Designing a nanobody against a salmonid ubiquitin-like protein

The surface this nanobody covered was a stretch of beta strands and neighbouring loops, with a mixture of hydrophobic, polar and charged side chains. It belonged to a ubiquitin-like domain-containing protein from Salmoninae. Every structure and binding outcome here was a prediction from a modelled interface, not a measurement.

Target sequence, possibly a single domain: LGNIKISIVNGLRGEIMEIDVGHSEEEMNNTTVLQLKQKISQRLPGWDIDTLTMKYTYKTLEDSRLLSCYGIQDKSLIHLVLDKYRK

Starting nanobody: QVQLQESGGGLEQPGGSLRLSCATSGVIYIILESGWYRQAPGKQRELVATFASTGITNYADFVEGRFTISRDNAKNTVYLQMNGLRPEDTAVYYCHAFVEDRASRPLKLYWGQGTQVTVSS

Folding the sequences together gives this model.
Amino acid sequence: LGNIKISIVNGLRGEIMEIDVGHSEEEMNNTTVLQLKQKISQRLPGWDIDTLTMKYTYKTLEDSRLLSCYGIQDKSLIHLVLDKYRK
Amino acid sequence: QVQLQESGGGLEQPGGSLRLSCATSGVIYIILESGWYRQAPGKQRELVATFASTGITNYADFVEGRFTISRDNAKNTVYLQMNGLRPEDTAVYYCHAFVEDRASRPLKLYWGQGTQVTVSS
Repeated sequence: LGNIKISIVNGLRGEIMEIDVGHSEEEMNNTTVLQLKQKISQRLPGWDIDTLTMKYTYKTLEDSRLLSCYGIQDKSLIHLVLDKYRK
Repeated sequence: QVQLQESGGGLEQPGGSLRLSCATSGVIYIILESGWYRQAPGKQRELVATFASTGITNYADFVEGRFTISRDNAKNTVYLQMNGLRPEDTAVYYCHAFVEDRASRPLKLYWGQGTQVTVSS
């Protein structure tokens, strides 16, 4: 299997980034939402990981859940919401 | 180059209906996802609805079953049927398309210029 990548859209700016989540479906399926947030925060210096809310399908992604619990897979698009901008 | 054009906005009464359209043109390999965001005055853009290439649809919680997203593949057009309109639905609505314009990367996200929806109080 090739690299599994998830696209993250920052709806505020309309910008997209790709996050590499592993080299196999098994590695991706063992990745938590929190681990994904940590990878995202490395690309977004100054943003607090606790302010990141991610949505995939109509669901808010919970930190302790695996990505696979939401049906997230290669080429999935996740919508990033920053709680400090939604107040 | 992919271009998106929204239409169908306007002024409506509470409880009324509008149907937004988003026509996609340009060179496209595959649209992986189409969808709608909205932005009310003084607020950030927020996700409204998505339509995946698989046919799966998703809606923000505030939609509460009032809106339906659909796609006409022959016209490369995505629609948002908005029923039960409320004053808090007043916003500029932007469509987006998440596109793979070749079988390889990179993936691209395109936006329309927006269409105004106004629901009187």

Residues are numbered sequentially along each chain, not by an antibody scheme, and belong to the binder unless marked as the target's. Each variant was compared with the parent sequence, meaning the best design up to that point.

1. The first variant paired two swaps in CDR3, the third of the nanobody's recognition loops: Phe98 to Ile and Leu109 to Asn. Phe98 had rested against target Ser7, Ile16 and Leu77, and Leu109 against target Val9 and Ile16. Introducing them brought a decline in predicted binding, and the parent sequence stayed. The variant could not be placed reliably on the target, so its contacts were unknown. Both swaps reduced the nonpolar surface available to cover the target's strands, a plausible cause.

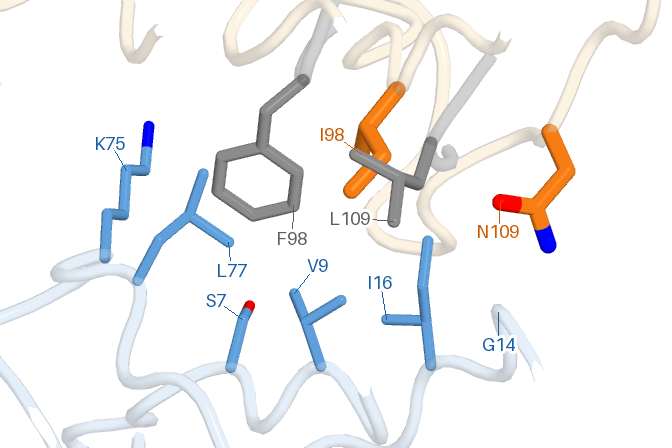
Phe98 to Ile and Leu109 to Asn near target Val9, Ile16 and Leu77, with old side chains in gray, new ones in orange and target residues in blue. Dashes in these pictures mark polar contacts in a single prediction; some don't hold up in repeat predictions, and the text doesn't count them.

2. Asn58 to Asp, in CDR2, came with Glu100 to Pro, in CDR3. Asn58 had touched target Thr57 and Tyr58, while Glu100 had formed a salt bridge with target Lys75. By the model's reckoning, this variant was a weaker binder than the parent sequence, and it was dropped. No dependable pose emerged. Proline cannot pair with lysine and also restricts the backbone, though the new charge at position 58 may have contributed too.

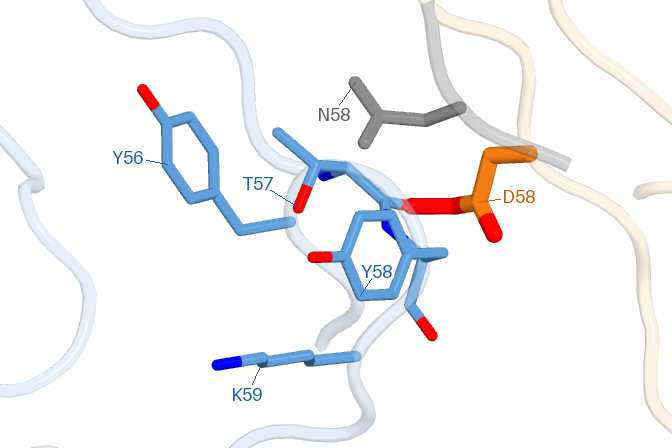
Asn58 to Asp beside target Thr57 and Tyr58.

3. Asn58 to Thr changed the same contact with target Thr57 and Tyr58, this time alongside Arg105 to Tyr. In CDR3, Arg105 had lain against target Lys5 and formed salt bridges with target Glu18 and Asp74. For this binder, the pair was predicted to hinder binding and was not kept. The new arrangement was uncertain, but a neutral tyrosine would be a poor substitute for a positive charge next to two acidic residues.

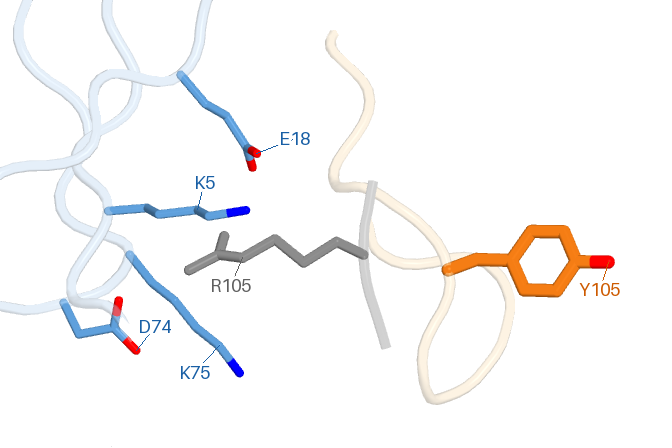
Arg105 to Tyr, laid onto the parent's pose, near target Lys5, Glu18 and Asp74.

4. Glu33 to Ile was combined with Arg105 to Phe. Glu33, in CDR1, had touched target Leu77 and hydrogen-bonded to target His79; Arg105 had paired with target Glu18 and Asp74. The computed outcome was a less stable complex, so the parent sequence stood. There was no trustworthy pose to inspect. Each swap removed a group capable of polar pairing, and either could have caused the decline.

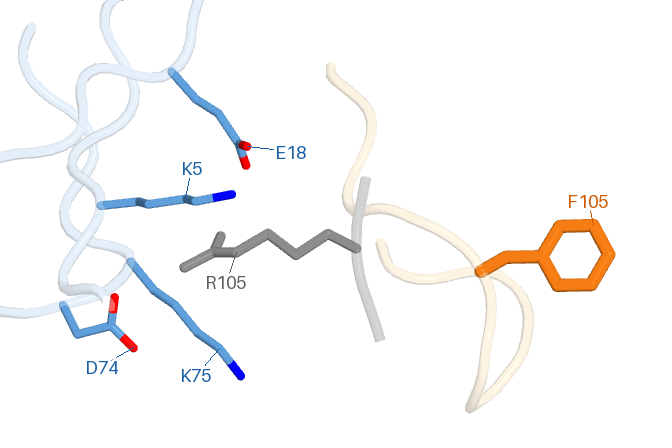
Arg105 to Phe, overlaid on the parent's pose, with target Glu18, Asp74 and Lys75.

5. Phe98 to Trp was evaluated alone, enlarging the ring that had met target Ser7, Ile16 and Leu77. This binder was expected to bind more weakly than the parent sequence and was set aside. Its contacts could not be resolved, but the loss belonged to a single swap. Since tryptophan is also aromatic and hydrophobic, the site probably depended on size and shape as well.

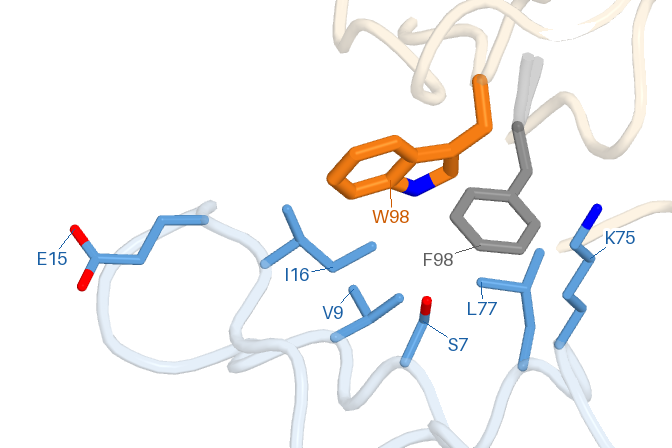
Phe98 to Trp among target Ser7, Val9, Ile16 and Leu77.

6. Phe98 to Trp appeared again, now with Tyr59 to His. Phe98 had covered target Ser7, Ile16 and Leu77, whereas Tyr59, in CDR2, had only grazed target Tyr58. Making both swaps lowered predicted binding, and neither was retained. The placement was again unreliable. The tryptophan could have been enough to explain the result, leaving the histidine's own effect unknown.

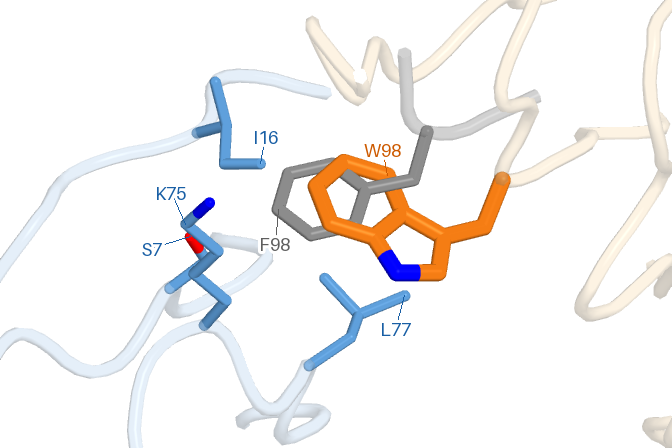
Phe98 to Trp with target Ser7, Ile16, Lys75 and Leu77.

7. Leu32 to Asp was paired with Asn58 to Ile. Leu32, in CDR1, had brushed target Lys75, and Asn58 had sat against target Thr57 and Tyr58. The model judged this variant a weaker binder than the parent sequence, which remained in place. An aspartate near a lysine might look attractive, but without a credible pose there was no evidence of a salt bridge, and the contacts could not explain the loss.

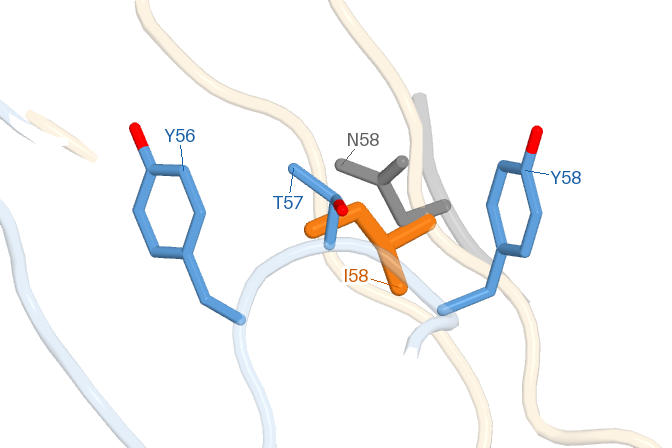
Asn58 to Ile, laid onto the parent's pose, beside target Tyr56, Thr57 and Tyr58.

8. Ala52 to Leu, in CDR2, came with His96 to Tyr, in CDR3. Ala52 had made no consistent target contact, and His96 had only just reached target His79. For this binder, the swaps helped predicted binding, and both entered the parent sequence. Tyr96 now lay against target His79, Leu52 lightly touched target Thr57, and framework Ala60 gained contact with target Tyr58. The larger side chains may have filled spare room at the interface, though their contributions could not be separated.

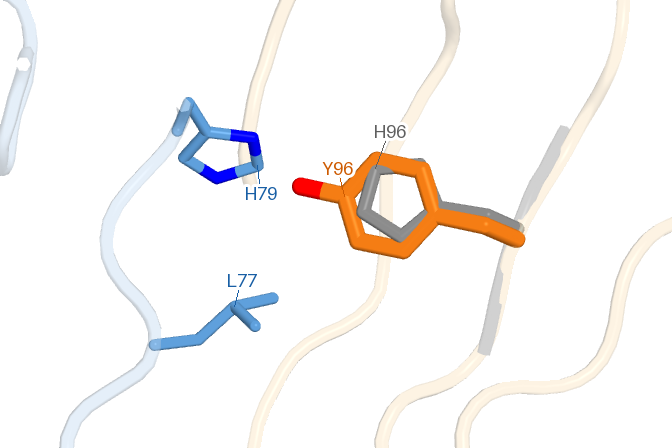
His96 to Tyr next to target Leu77 and His79.

9. Thr50 to Ile and Leu52 to Ile altered CDR2 residues that had skimmed target His79 and Thr57, respectively. The modelled outcome was a complex of about the same stability, so the parent sequence was kept. Ile50 settled against target Tyr58, Ile52 against target Thr57, and Tyr96 gained a hydrogen bond to target His79. The contacts did not explain why these additions brought no clear benefit.

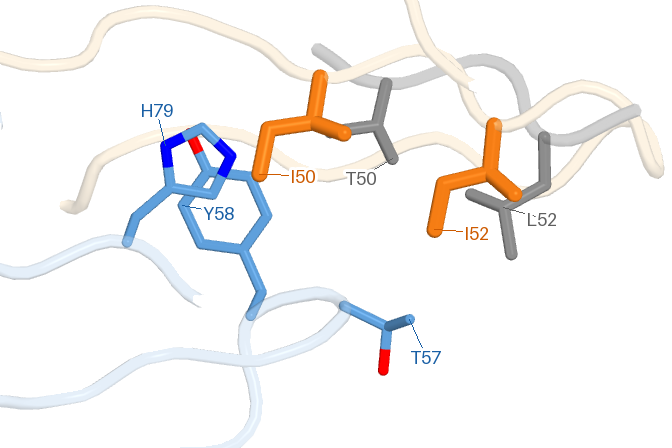
Thr50 to Ile and Leu52 to Ile near target Thr57, Tyr58 and His79.

10. Leu32 to Phe was evaluated with Phe98 to Ile. Leu32 had been in slight contact with target Lys75, and Phe98 had covered target Ser7, Ile16 and Leu77. This binder was predicted to bind far more weakly than the parent sequence and was discarded. It had no reliable pose. Every variant that replaced Phe98 had lost ground, suggesting a close fit for its flat ring, although added bulk at position 32 may also have hurt.

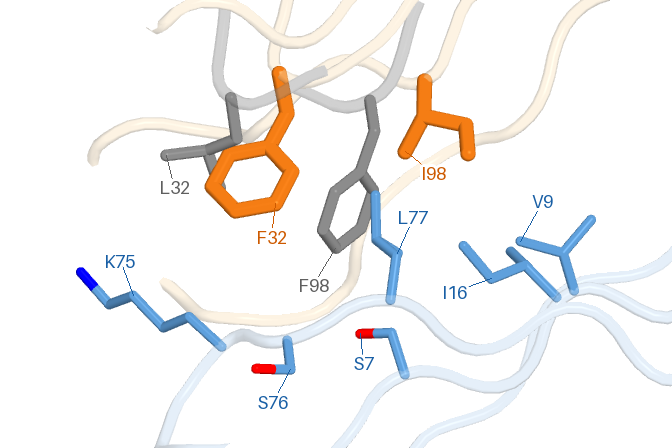
Phe98 to Ile and Leu32 to Phe with target Ser7, Ile16, Lys75 and Leu77.

11. Asp101 to Leu changed a CDR3 residue with no lasting target contact. Introducing it produced essentially no shift in predicted binding, and it was not carried forward. Leu101 also stayed clear of the target, while Glu33 regained a contact with target Leu77 seen in the starting design. Position 101 probably tolerated such different chemistry because it lay outside the interface.

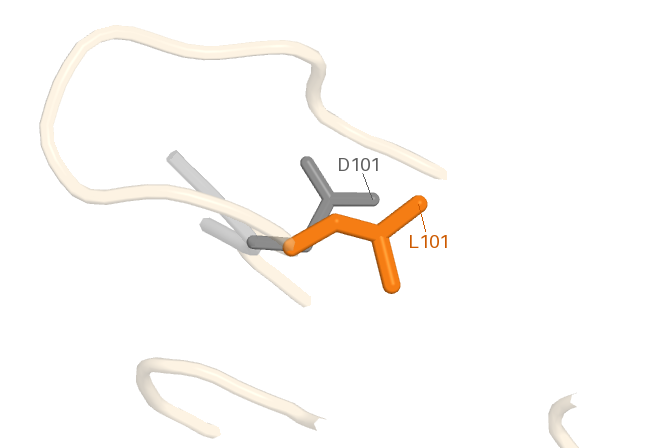
Asp101 to Leu, with no target residue close enough to be drawn.

12. Glu33 to Ile was joined by the reversal Tyr96 to His. Both old residues had engaged target His79, Glu33 through a hydrogen bond and Tyr96 through packing. By the model's reckoning, the variant was a far weaker binder than the parent sequence, and it was rejected. Its position on the target was uncertain. Disturbing two partners of the same histidine was a likely cause, consistent with the earlier decline involving Ile33.

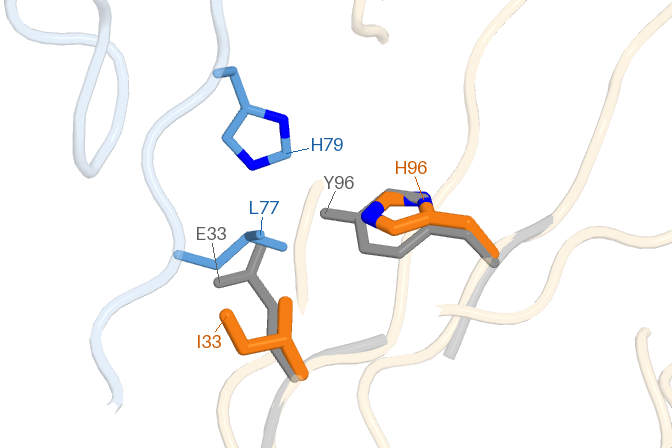
Glu33 to Ile and Tyr96 to His, overlaid on the parent's pose, beside target Leu77 and His79.

13. Glu100 to Lys and Leu109 to Gly changed the salt-bridge partner of target Lys75 and the side chain covering target Val9 and Ile16. For this binder, the pair greatly hindered predicted binding, and the parent sequence stayed. No new contacts could be assigned. Lysine might have repelled target Lys75, while glycine offered no side chain to cover the hydrophobic patch.

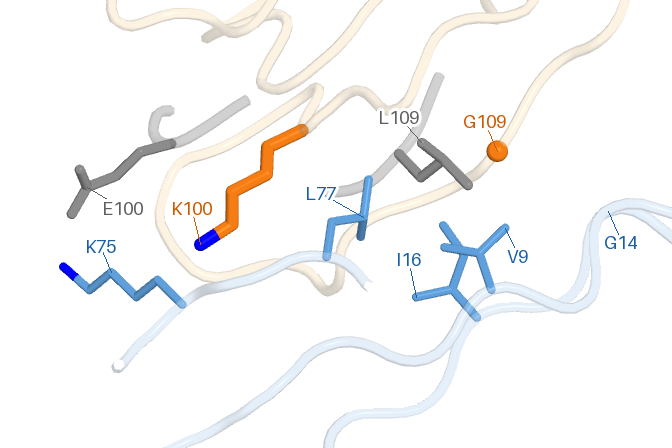
Leu109 to Gly and Glu100 to Lys near target Val9, Ile16 and Lys75.

14. Ile30 to Ala and Leu32 to Ile both fell in CDR1. Ile30 had lacked any persistent target contact, and Leu32 had grazed target Lys75. The predicted outcome was a more stable complex, and both swaps joined the parent sequence. Ala30 remained out of contact and Ile32 still only grazed that lysine, so the contacts did not explain the gain. An effect on loop shape was one possibility.

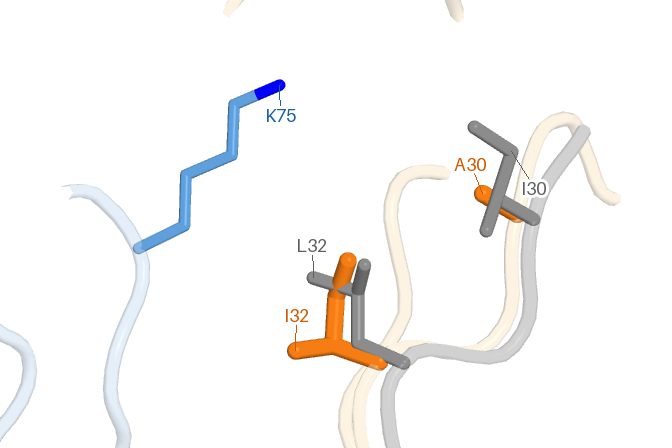
Leu32 to Ile and Ile30 to Ala with target Lys75.

15. Leu109 to Asn was evaluated alone, at the contact with target Val9 and Ile16. This binder was computed to bind far more weakly than the parent sequence, so Leu109 stayed. Although no convincing pose emerged, the variant isolated a position previously changed only in pairs. Asparagine is near leucine in size but polar, which suggested that this patch needed hydrophobic cover, something glycine had also lacked.

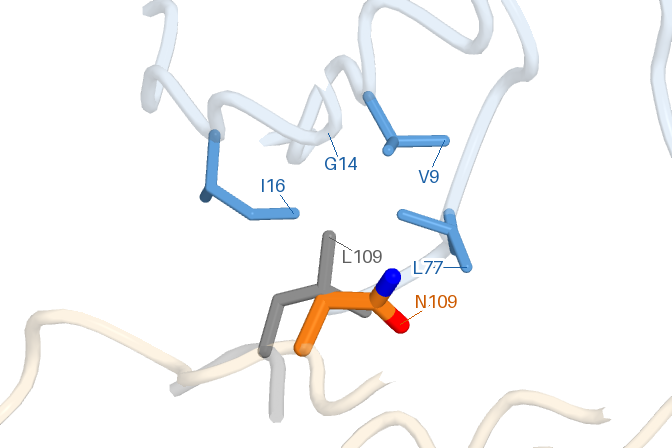
Leu109 to Asn beside target Val9, Gly14 and Ile16.

16. Asn58 to Gly removed a side chain that, in this parent sequence, had leaned on target Thr57. Introducing it gave an improvement in predicted binding, and the swap was carried forward. Gly58 only brushed target Thr57 and Tyr58, but nearby Ile56 now pressed against target Thr57. Glycine's small size or backbone freedom may have let CDR2 settle more favorably against this target loop.

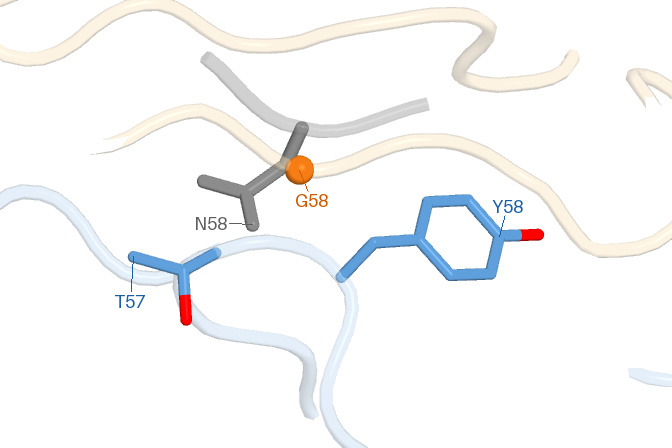
Asn58 to Gly next to target Thr57 and Tyr58.

17. Gly58 to Glu put a long, charged side chain where glycine had lightly touched target Thr57 and Tyr58. The model rated this variant a weaker binder than the parent sequence, and glycine was retained. Glu58 made contact with target Thr57, but Ile56 lost its own contact there, and Arg105 lost its salt bridges to target Glu18 and Asp74. The added bulk may have shifted the binder, a reading compatible with the declines in paired variants carrying Asp, Thr or Ile here.

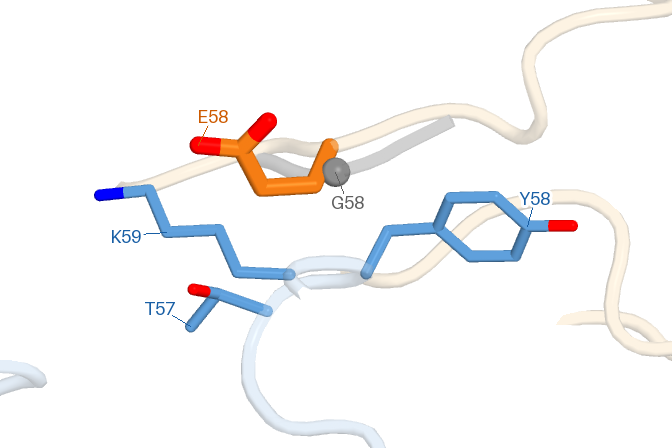
Gly58 to Glu near target Thr57, Tyr58 and Lys59.

The best design overall was variant 16, carrying Ile30 to Ala, Leu32 to Ile, Ala52 to Leu, Asn58 to Gly and His96 to Tyr. It was predicted to bind far better than the starting nanobody, and its interface was modelled with confidence.

Final sequence: QVQLQESGGGLEQPGGSLRLSCATSGVIYAIIESGWYRQAPGKQRELVATFLSTGITGYADFVEGRFTISRDNAKNTVYLQMNGLRPEDTAVYYCYAFVEDRASRPLKLYWGQGTQVTVSS

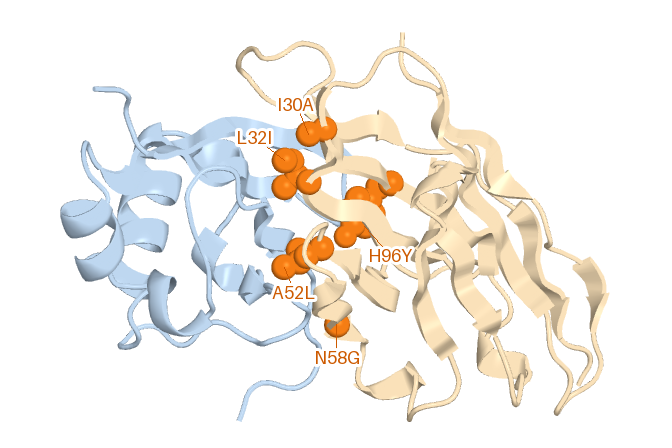
The whole final complex, with the target in pale blue, the binder in pale orange and side chains that differ from the start as orange spheres.

Across the target's strands, the predictions favored well-fitted hydrophobic side chains: Phe98 over target Ser7, Ile16 and Leu77, and Leu109 over target Val9 and Ile16. Around target His79 they favored hydrogen-bonding and aromatic partners, supplied by Glu33, Tyr37 and Tyr96. They also favored complementary charges, with Glu100 facing target Lys75 and Arg105 facing target Glu18 and Asp74. The evidence for positions 33, 96, 100 and 105 came only from paired swaps, and the framework contacts made by Tyr37, Gln44, Leu47 and Trp111 were never varied.

At the target loop containing Thr57 and Tyr58, the predictions favored glycine at binder position 58, with Leu52, Ile56 and Ala60 supplying the packing. They argued against enlarging or trimming Phe98, putting a polar residue or glycine at 109, placing glutamate at 58, or giving up the charged partners at 33, 100 and 105.